# Designing a minibinder against a PaaI family thioesterase

Target, a PaaI family thioesterase: MKKIYKPFEGHPDYQCFGCSPSNPIGLNLHFYEDDEYVMADWETKSEYQGFVNVLHGGIQSTLMDEIAAWCVSIKIGTSGVTQELNVKYLKPVRTDGQTIKLRAKLINMVKNIAYIEAELINANGDVCAKGELKYFTYPEPIAKKRLLYPGKEAFYKPSVYLKK

Starting binder: RFLVELSEEEEVELVEAIIKEGKKDMVRQLAAYYVELPDARESFKKYSKESKKKIVKRAKEVAPDDEKVKELEKLAQ

Predicted structure:
């Protein structure tokens, strides 16, 4: 298991809903990896309910979309945009403070498209939702200029924006 | 998670530098970027005739038979 850092942590404009720790209404995902997966643990809160005590399906989709983007950054070494996300909701997730697990893996690359599978797993180990993503990857030099992709190395050290 | 606006001049300079390094796979990726992404496609269509001709000419020199380069040439017309 290898910790993944947030390269933009501390940057004043970094307010990503999925991953920024400075977004007061955000999901604040934290990531780690092994050879196959990018993973995250996420604590449910009642503020994210759809039906009372049930995690909103749109929040589940957002969690999977976000971890898939991190899978592209880490396993491929570029950035891009989600072209398509298909989600199957298999089991309700309670917003009872339980910690759920997200994991995503790269299935293959076809030209510029990364095919990614994501899973959302409850505290009991049940797969509660599955996502299939087509992620359009930018050529890395364009990603660096247009998306400020910081290079893969930046994900394995503290953010340069955390200066005193 | 940033999206930086580049001027046409800045983007053309970036693209020409990418193509100058000459690898077929990178040129294919670049052509697909302009052909397949709606925002990039619209930006490319609005570039000057001179900029579009430079990009297509250089892409064809590196990867003349690539399907996405051929699509990019049609888009440049």
């Amino acid at each position: 298991m290898k910790k993944i850092y947030k390269p933009f942590e501390g940057h004043p404009d970094y307010q990503c809903f999925g991953c920024s720790p400075s977004n007061p209404i955000g999901l604040n995902l934290h990531f780690y990896e092994d050879d196959e997966y990018v993973m995250a643990d996420w604590e449910t809160k009642s503020e994210y309910q759809g039906f009372v005590n049930v995690l909103h399906g749109g929040i589940q989709s957002t969690l999977m979309d976000e971890i898939a983007a991190w899978c592209v950054s880490i396993k491929i070494g570029t950035s891009g945009v989600t072209q398509e996300l298909n989600v199957k909701y298999l089991k309700p997730v309670r917003t009872d403070g339980q910690t759920i697990k997200l994991r995503a893996k790269l299935i293959n690359m076809v030209k510029n498209i990364a095919y990614i599978e994501a899973e959302l797993i409850n505290a009991n180990g049940d797969v509660c939702a599955k996502g299939e993503l087509k992620y359009f990857t930018y050529p890395e030099p364009i990603a660096k200029k247009r998306l400020l992709y910081p290079g893969k190395e930046a994900f394995y050290k503290p953010s340069v924006y955390l200066k005193k | 998670r940033f999206l930086v606006e580049l001027s046409e001049e800045e983007e053309v300079e970036l693209v020409e530098a990418i193509i100058k390094e000459g690898k077929k796979d990178m040129v294919r990726q670049l052509a697909a970027y302009y052909v397949e992404l709606p925002d990039a496609r619209e930006s490319f269509k609005k570039y000057s005739k001179e900029s579009k001709k430079k990009i297509v000419k250089r892409a064809k020199e590196v990867a003349p038979d690539d399907e996405k380069v051929k699509e990019l040439e049609k888009l440049a017309q």

Nothing here is measured; all structures and outcomes are computed predictions.

## The N-terminal loop and neighbouring helices

Q: A candidate combines L6E in the binder's N-terminal loop with Q29Y in helix 2. Is its predicted binding better, worse or tied?

A: Far worse, so the starting design stays. Binder Leu6 originally rests against target Arg146, while Gln29 makes a backbone hydrogen bond with target Asn112. The candidate cannot be placed reliably, leaving the cause unresolved.

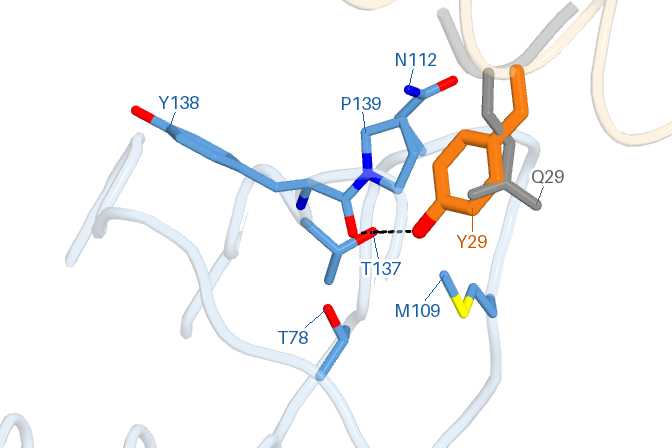
Q29Y near target Asn112 and Pro139, with the old side chain gray, the new one orange and target residues blue. The close-ups each come from a single predicted structure, whose polar contacts are dashed; the text goes by what most predictions agree on, which may be fewer bonds.

Q: Is L6N alone predicted to strengthen binding?

A: No, to weaken it. Asparagine only grazes target Lys145 and Arg146, suggesting that leucine's nonpolar contact with the arginine is useful.

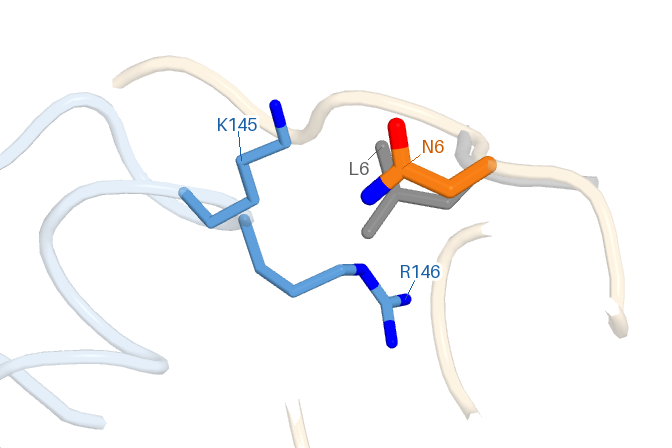
L6N beside target Lys145 and Arg146.

Q: True or false: E11Q in helix 1, with R28K and L30Y in helix 2, lowers predicted affinity.

A: True. Neutral Gln11 loses the salt bridge to target Arg146, and Lys28 loses the hydrogen bond to target Asn112. Tyr30 adds contact with target Pro139, and salt bridges form elsewhere, apparently without compensating.

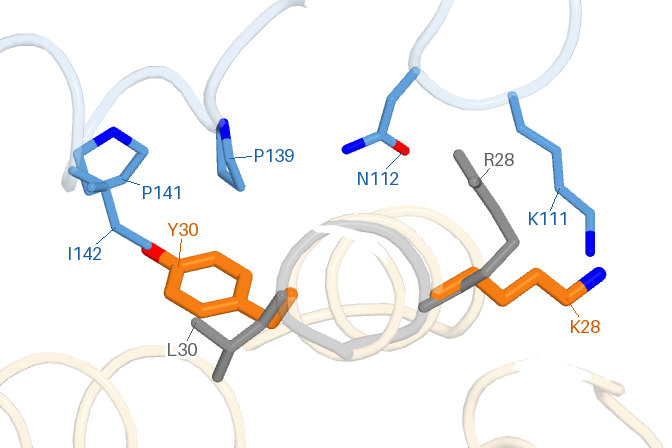
L30Y and R28K with target Lys111, Asn112, Pro139 and Ile142.

Q: Is A32V, in helix 2, predicted to be better, worse or tied?

A: Better, and it becomes the best design so far. Alanine scarcely reaches target Asn112 and Phe136, whereas valine sits against both. Its extra methyl groups probably fill spare room, although binder Glu36 loses its packing against that phenylalanine.

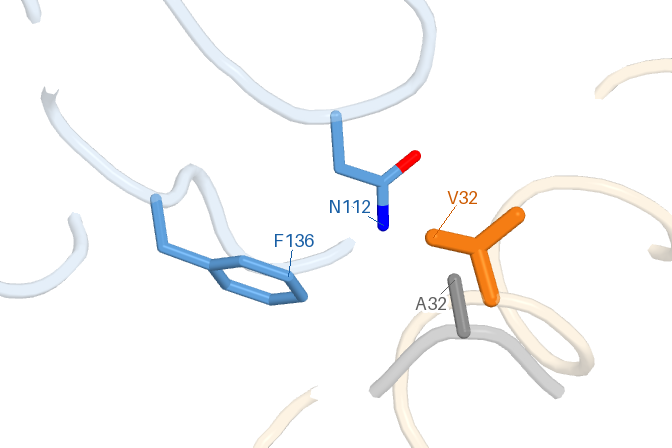
A32V beside target Asn112 and Phe136.

Q: Do R1H at the N-terminus and E11D in helix 1 give a stronger predicted binder?

A: No, a weaker one. His1 trades a salt bridge with target Glu66 for a hydrogen bond and touches target Tyr14 and Trp70, among others. Asp11 keeps the bridge to target Arg146, but binder Val4 loses a hydrogen bond to that arginine, a possible cost.

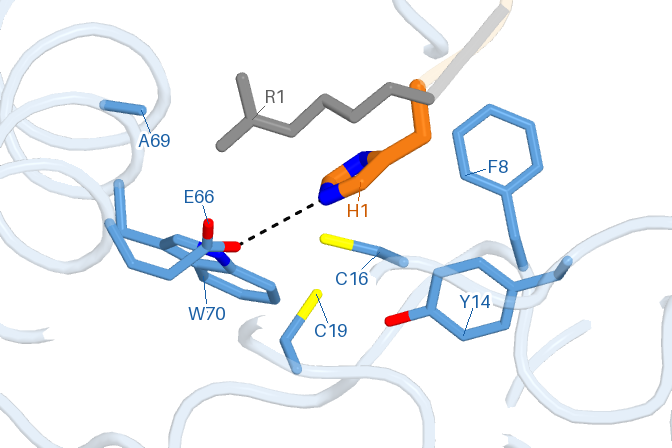
R1H among target Tyr14, Cys16, Glu66 and Trp70.

Q: True or false: F2N and V4S in the N-terminal loop, with K45S in helix 3, reduce predicted binding.

A: True, greatly. Binder Phe2 had nestled against target Phe8, His11 and Leu148, and binder Val4 against target Arg146 and Leu148. Their small polar replacements hold no lasting contact, which probably explains the loss. Position 45 has none before or after.

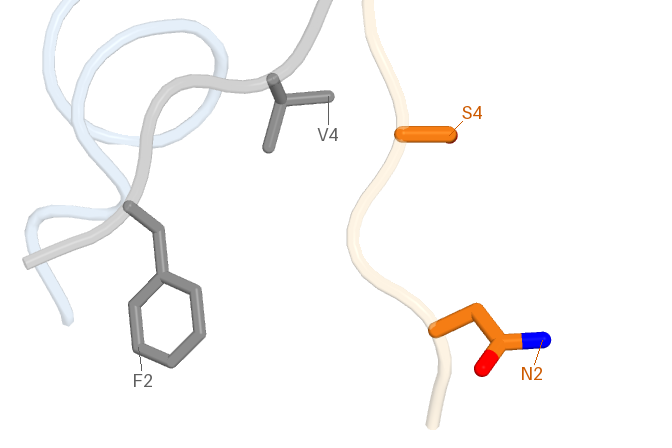
F2N and V4S, with the old binder overlaid on the new pose and no target residue close enough to draw.

Q: How does the prediction rate I19L in helix 1, M26L in helix 2 and R58L in helix 4: better, worse or tied?

A: Better, and all three carry forward. Leu26 meets target Pro141 as methionine did, while positions 19 and 58 stay off the interface. The contacts do not explain the gain.

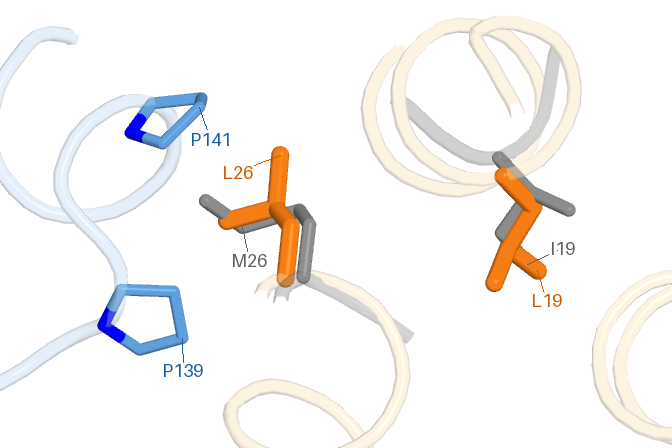
M26L and I19L, shown with target Pro139 and Pro141.

## Around target Phe136, Arg146 and Leu148

Q: Is binding expected to strengthen with F2L in the N-terminal loop and V32I in helix 2?

A: No, it is predicted to be far weaker. Both positions keep their partners, and Leu2 adds target Asp13. Losing the aromatic ring or crowding position 32 could matter, but the contacts cannot settle it.

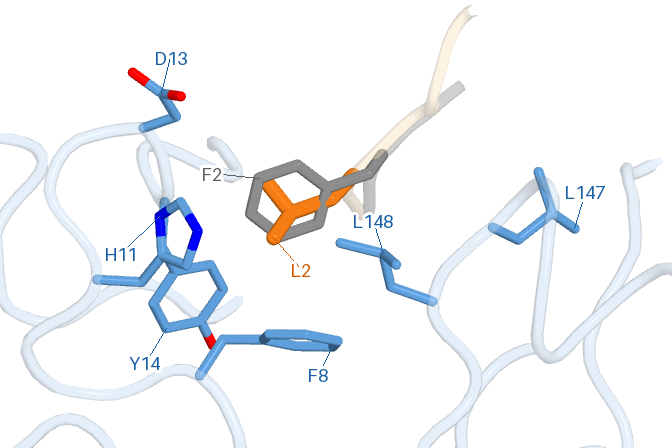
F2L among target Phe8, His11, Asp13 and Leu148.

Q: True or false: F2N with L37F, in the loop after helix 2, weakens modelled binding.

A: True, by a wide margin. Asn2 leaves the target's Phe8, His11 and Leu148 patch, again suggesting a need for the ring. Phe37 adds target Val81, but binder Val32 loses target Phe136.

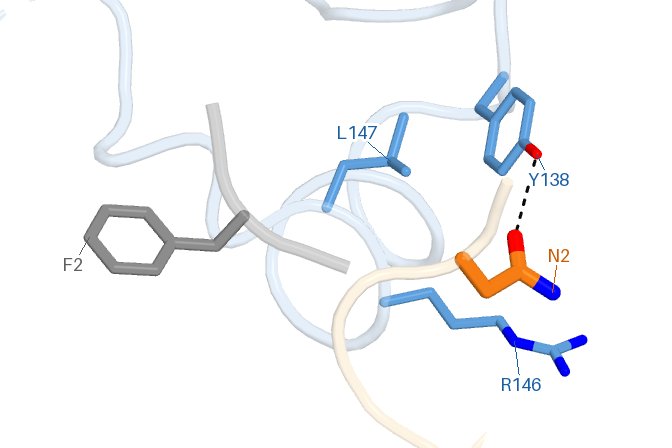
F2N with target Tyr138, Arg146 and Leu147, the old binder overlaid on the new pose.

Q: Better, worse or tied: what is predicted for the loop change V4Y?

A: About tied, so valine stays. Tyrosine preserves the backbone hydrogen bonds to target Arg146 and the packing against Arg146 and Leu148. Backbone bonding needs no particular side chain, which may explain the tolerance. Elsewhere, binder Leu3 gains target Leu147, while binder Glu11 loses its salt bridge.

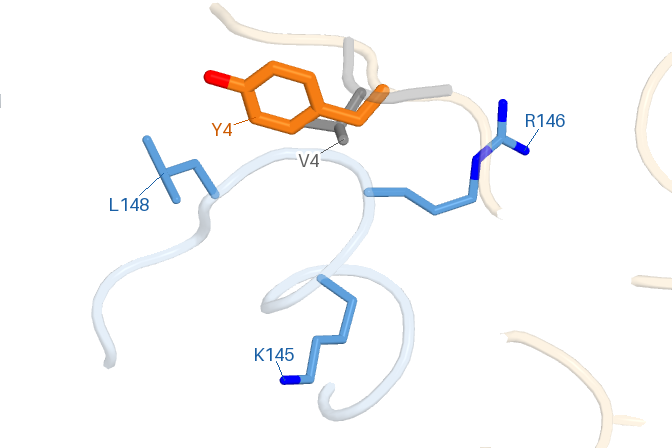
V4Y beside target Lys145, Arg146 and Leu148.

Q: Do V4I in the loop, I18V in helix 1 and Q29N in helix 2 raise predicted affinity?

A: No, they lower it sharply. Ile4 loses target Leu148 and a hydrogen bond to target Arg146, and the shorter Val18 loses target Ile142. Asn29 keeps glutamine's contacts. The losses may add up, but no change is isolated.

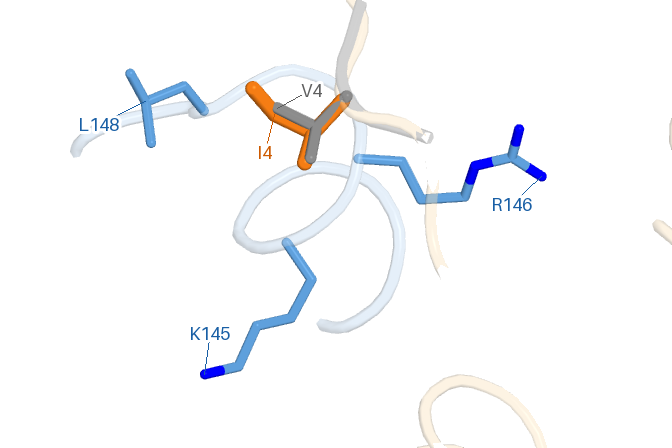
V4I beside target Lys145, Arg146 and Leu148.

## Helix 2 and the flanking loops

Q: True or false: V4D in the loop, with Y33M and E36R in helix 2, hurts predicted binding.

A: True, severely, and no reliable arrangement emerges. Binder Tyr33 had lain against target Tyr138, Pro139 and Ile142 and hydrogen-bonded to target Arg146. Methionine lacks its ring and hydroxyl, though the charge added at position 4 or reversed at 36 could also be responsible.

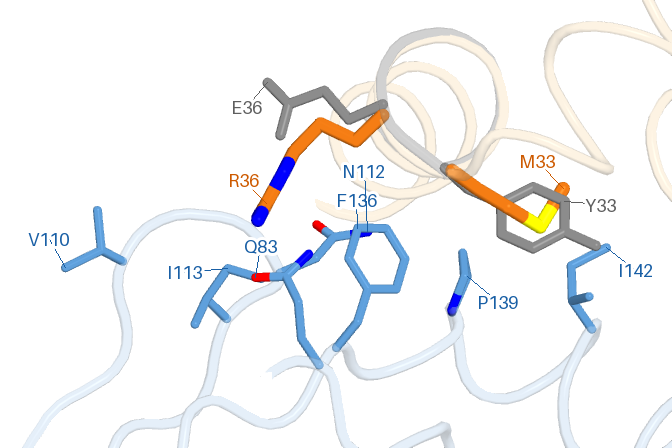
Y33M and E36R overlaid on the earlier design's pose, near target Phe136, Pro139 and Ile142.

Q: Is a candidate with N-terminal R1L, Y33L in helix 2 and L37M just beyond it predicted to be better, worse or tied?

A: Far worse. Leu33 shifts toward target Phe136, giving up target Pro139, Ile142 and the Arg146 hydrogen bond, while Met37 loses target Tyr138. New contacts, including Leu1 against target Ser79 and Leu147, seem a poor exchange.

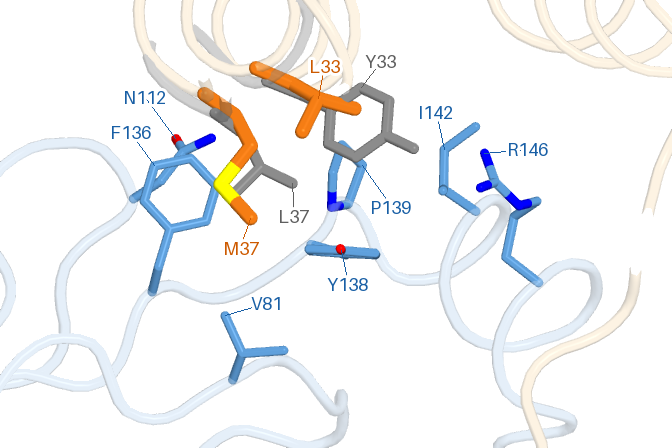
Y33L and L37M with target Phe136, Tyr138, Pro139, Ile142 and Arg146.

Q: Do L30V and E36D, both in helix 2, make a stronger predicted binder?

A: Yes, and both join the best design so far. Leu30 had pressed against target Ile142, whereas Val30 only brushes it and Pro139. Asp36, like glutamate, hardly meets target Phe136. Shorter side chains might let the helix settle, but the contacts offer no clear explanation.

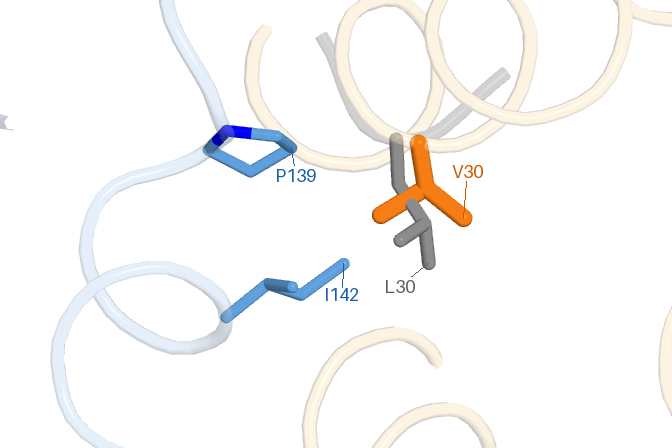
L30V beside target Pro139 and Ile142.

## Around the target helix bearing Pro141 and Ile142

Q: True or false: I18L, in helix 1, reduces predicted affinity.

A: True. Both side chains contact target Pro141 and Ile142, so the reason is unclear. Isoleucine's branching may fit this nonpolar surface better.

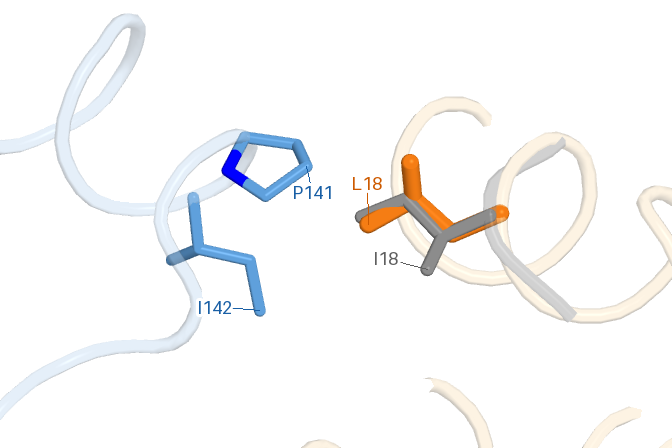
I18L beside target Pro141 and Ile142.

Q: With V4Y and L37Y in the loops and V32G in helix 2, is the prediction better, worse or tied?

A: Far worse, with no dependable placement. V4Y was tolerated earlier, so suspicion falls on the others. Glycine removes the side chain that met target Lys111, Asn112 and Phe136 and can destabilize a helix. Tyr37 may fit poorly where leucine met target Phe136 and Tyr138.

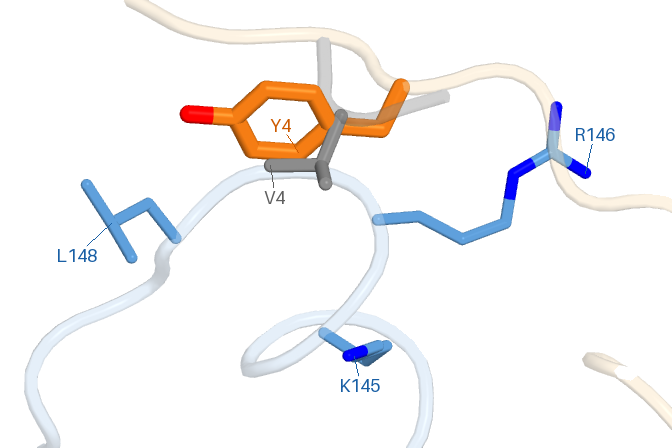
V4Y with target Lys145, Arg146 and Leu148.

Q: Does L26V, in helix 2, strengthen modelled binding?

A: No, it weakens it. Leucine reaches target Pro141, but valine keeps no stable contact, probably because it is too short.

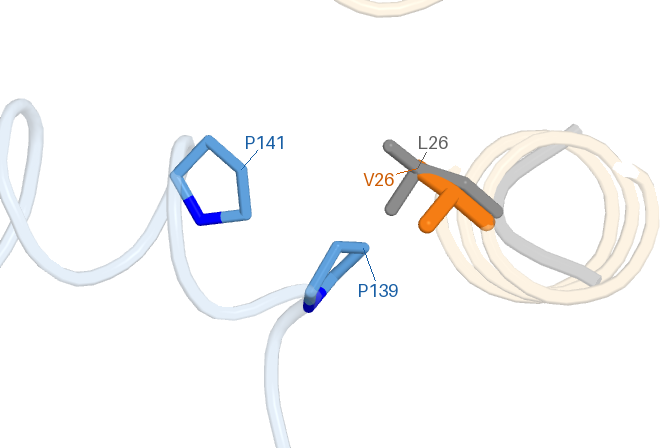
L26V with target Pro139 and Pro141.

Q: True or false: with L14V in helix 1, the candidate is predicted to bind less well than the best design so far.

A: True. Valine keeps target Ile142 and Lys145 and adds Pro141, but binder Leu26 loses that proline. This echoes L26V and suggests that the Leu26 contact matters.

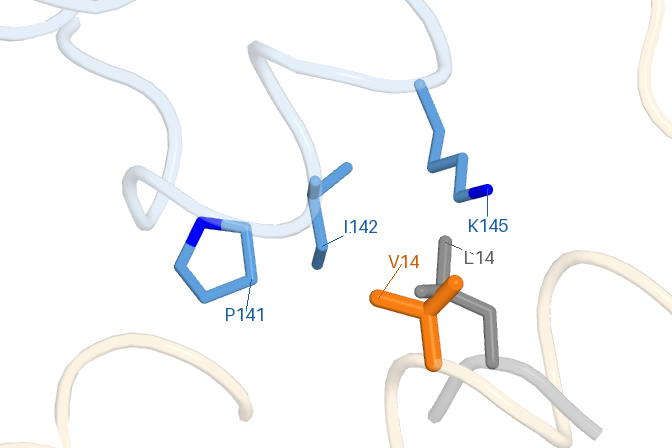
L14V beside target Pro141, Ile142 and Lys145.

## What the target wants at the interface

The best design overall carries I19L, M26L, L30V, A32V, E36D and R58L, and is predicted to bind far better than the start.

Final binder: RFLVELSEEEEVELVEAILKEGKKDLVRQVAVYYVDLPDARESFKKYSKESKKKIVKLAKEVAPDDEKVKELEKLAQ

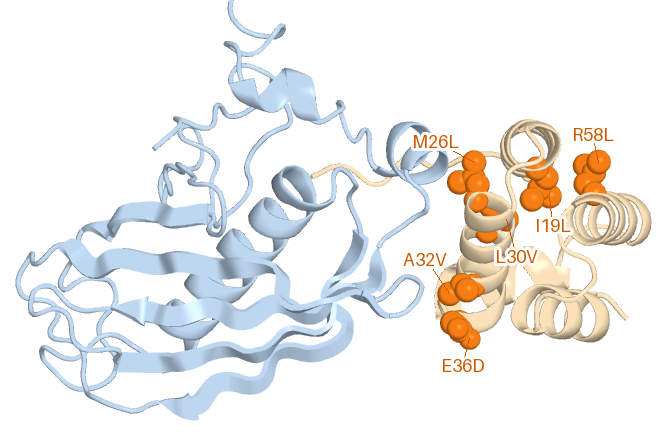
The final complex, with the target pale blue, the binder pale orange and changed side chains as orange spheres.

The predictions favor closely fitted nonpolar side chains over target Pro141 and Ile142, supplied by binder Leu14, Ile18 and Leu26. Alongside them, binder Val32 and Leu37 cover target Phe136, and binder Tyr33 spans target Tyr138, Pro139 and Ile142. Valine at position 32 is the only improvement traced to a single change.

In the N-terminal loop, they favor aromatic Phe2 against target Phe8, His11 and Leu148, and valine or tyrosine at position 4, its backbone bonded to target Arg146. That arginine also receives packing from binder Leu6, a salt bridge from Glu11 and a hydrogen bond from Tyr33. Binder Arg28 and Gln29 supply hydrogen bonds to target Asn112.

The predictions disfavor polar replacements for binder Leu6, shortening Leu14 or Leu26, and altering the branching of Ile18. Every candidate replacing Phe2, Gln29, Tyr33 or Leu37 fares far worse, though always with other changes present. Extra contacts alone do not ensure better predicted binding.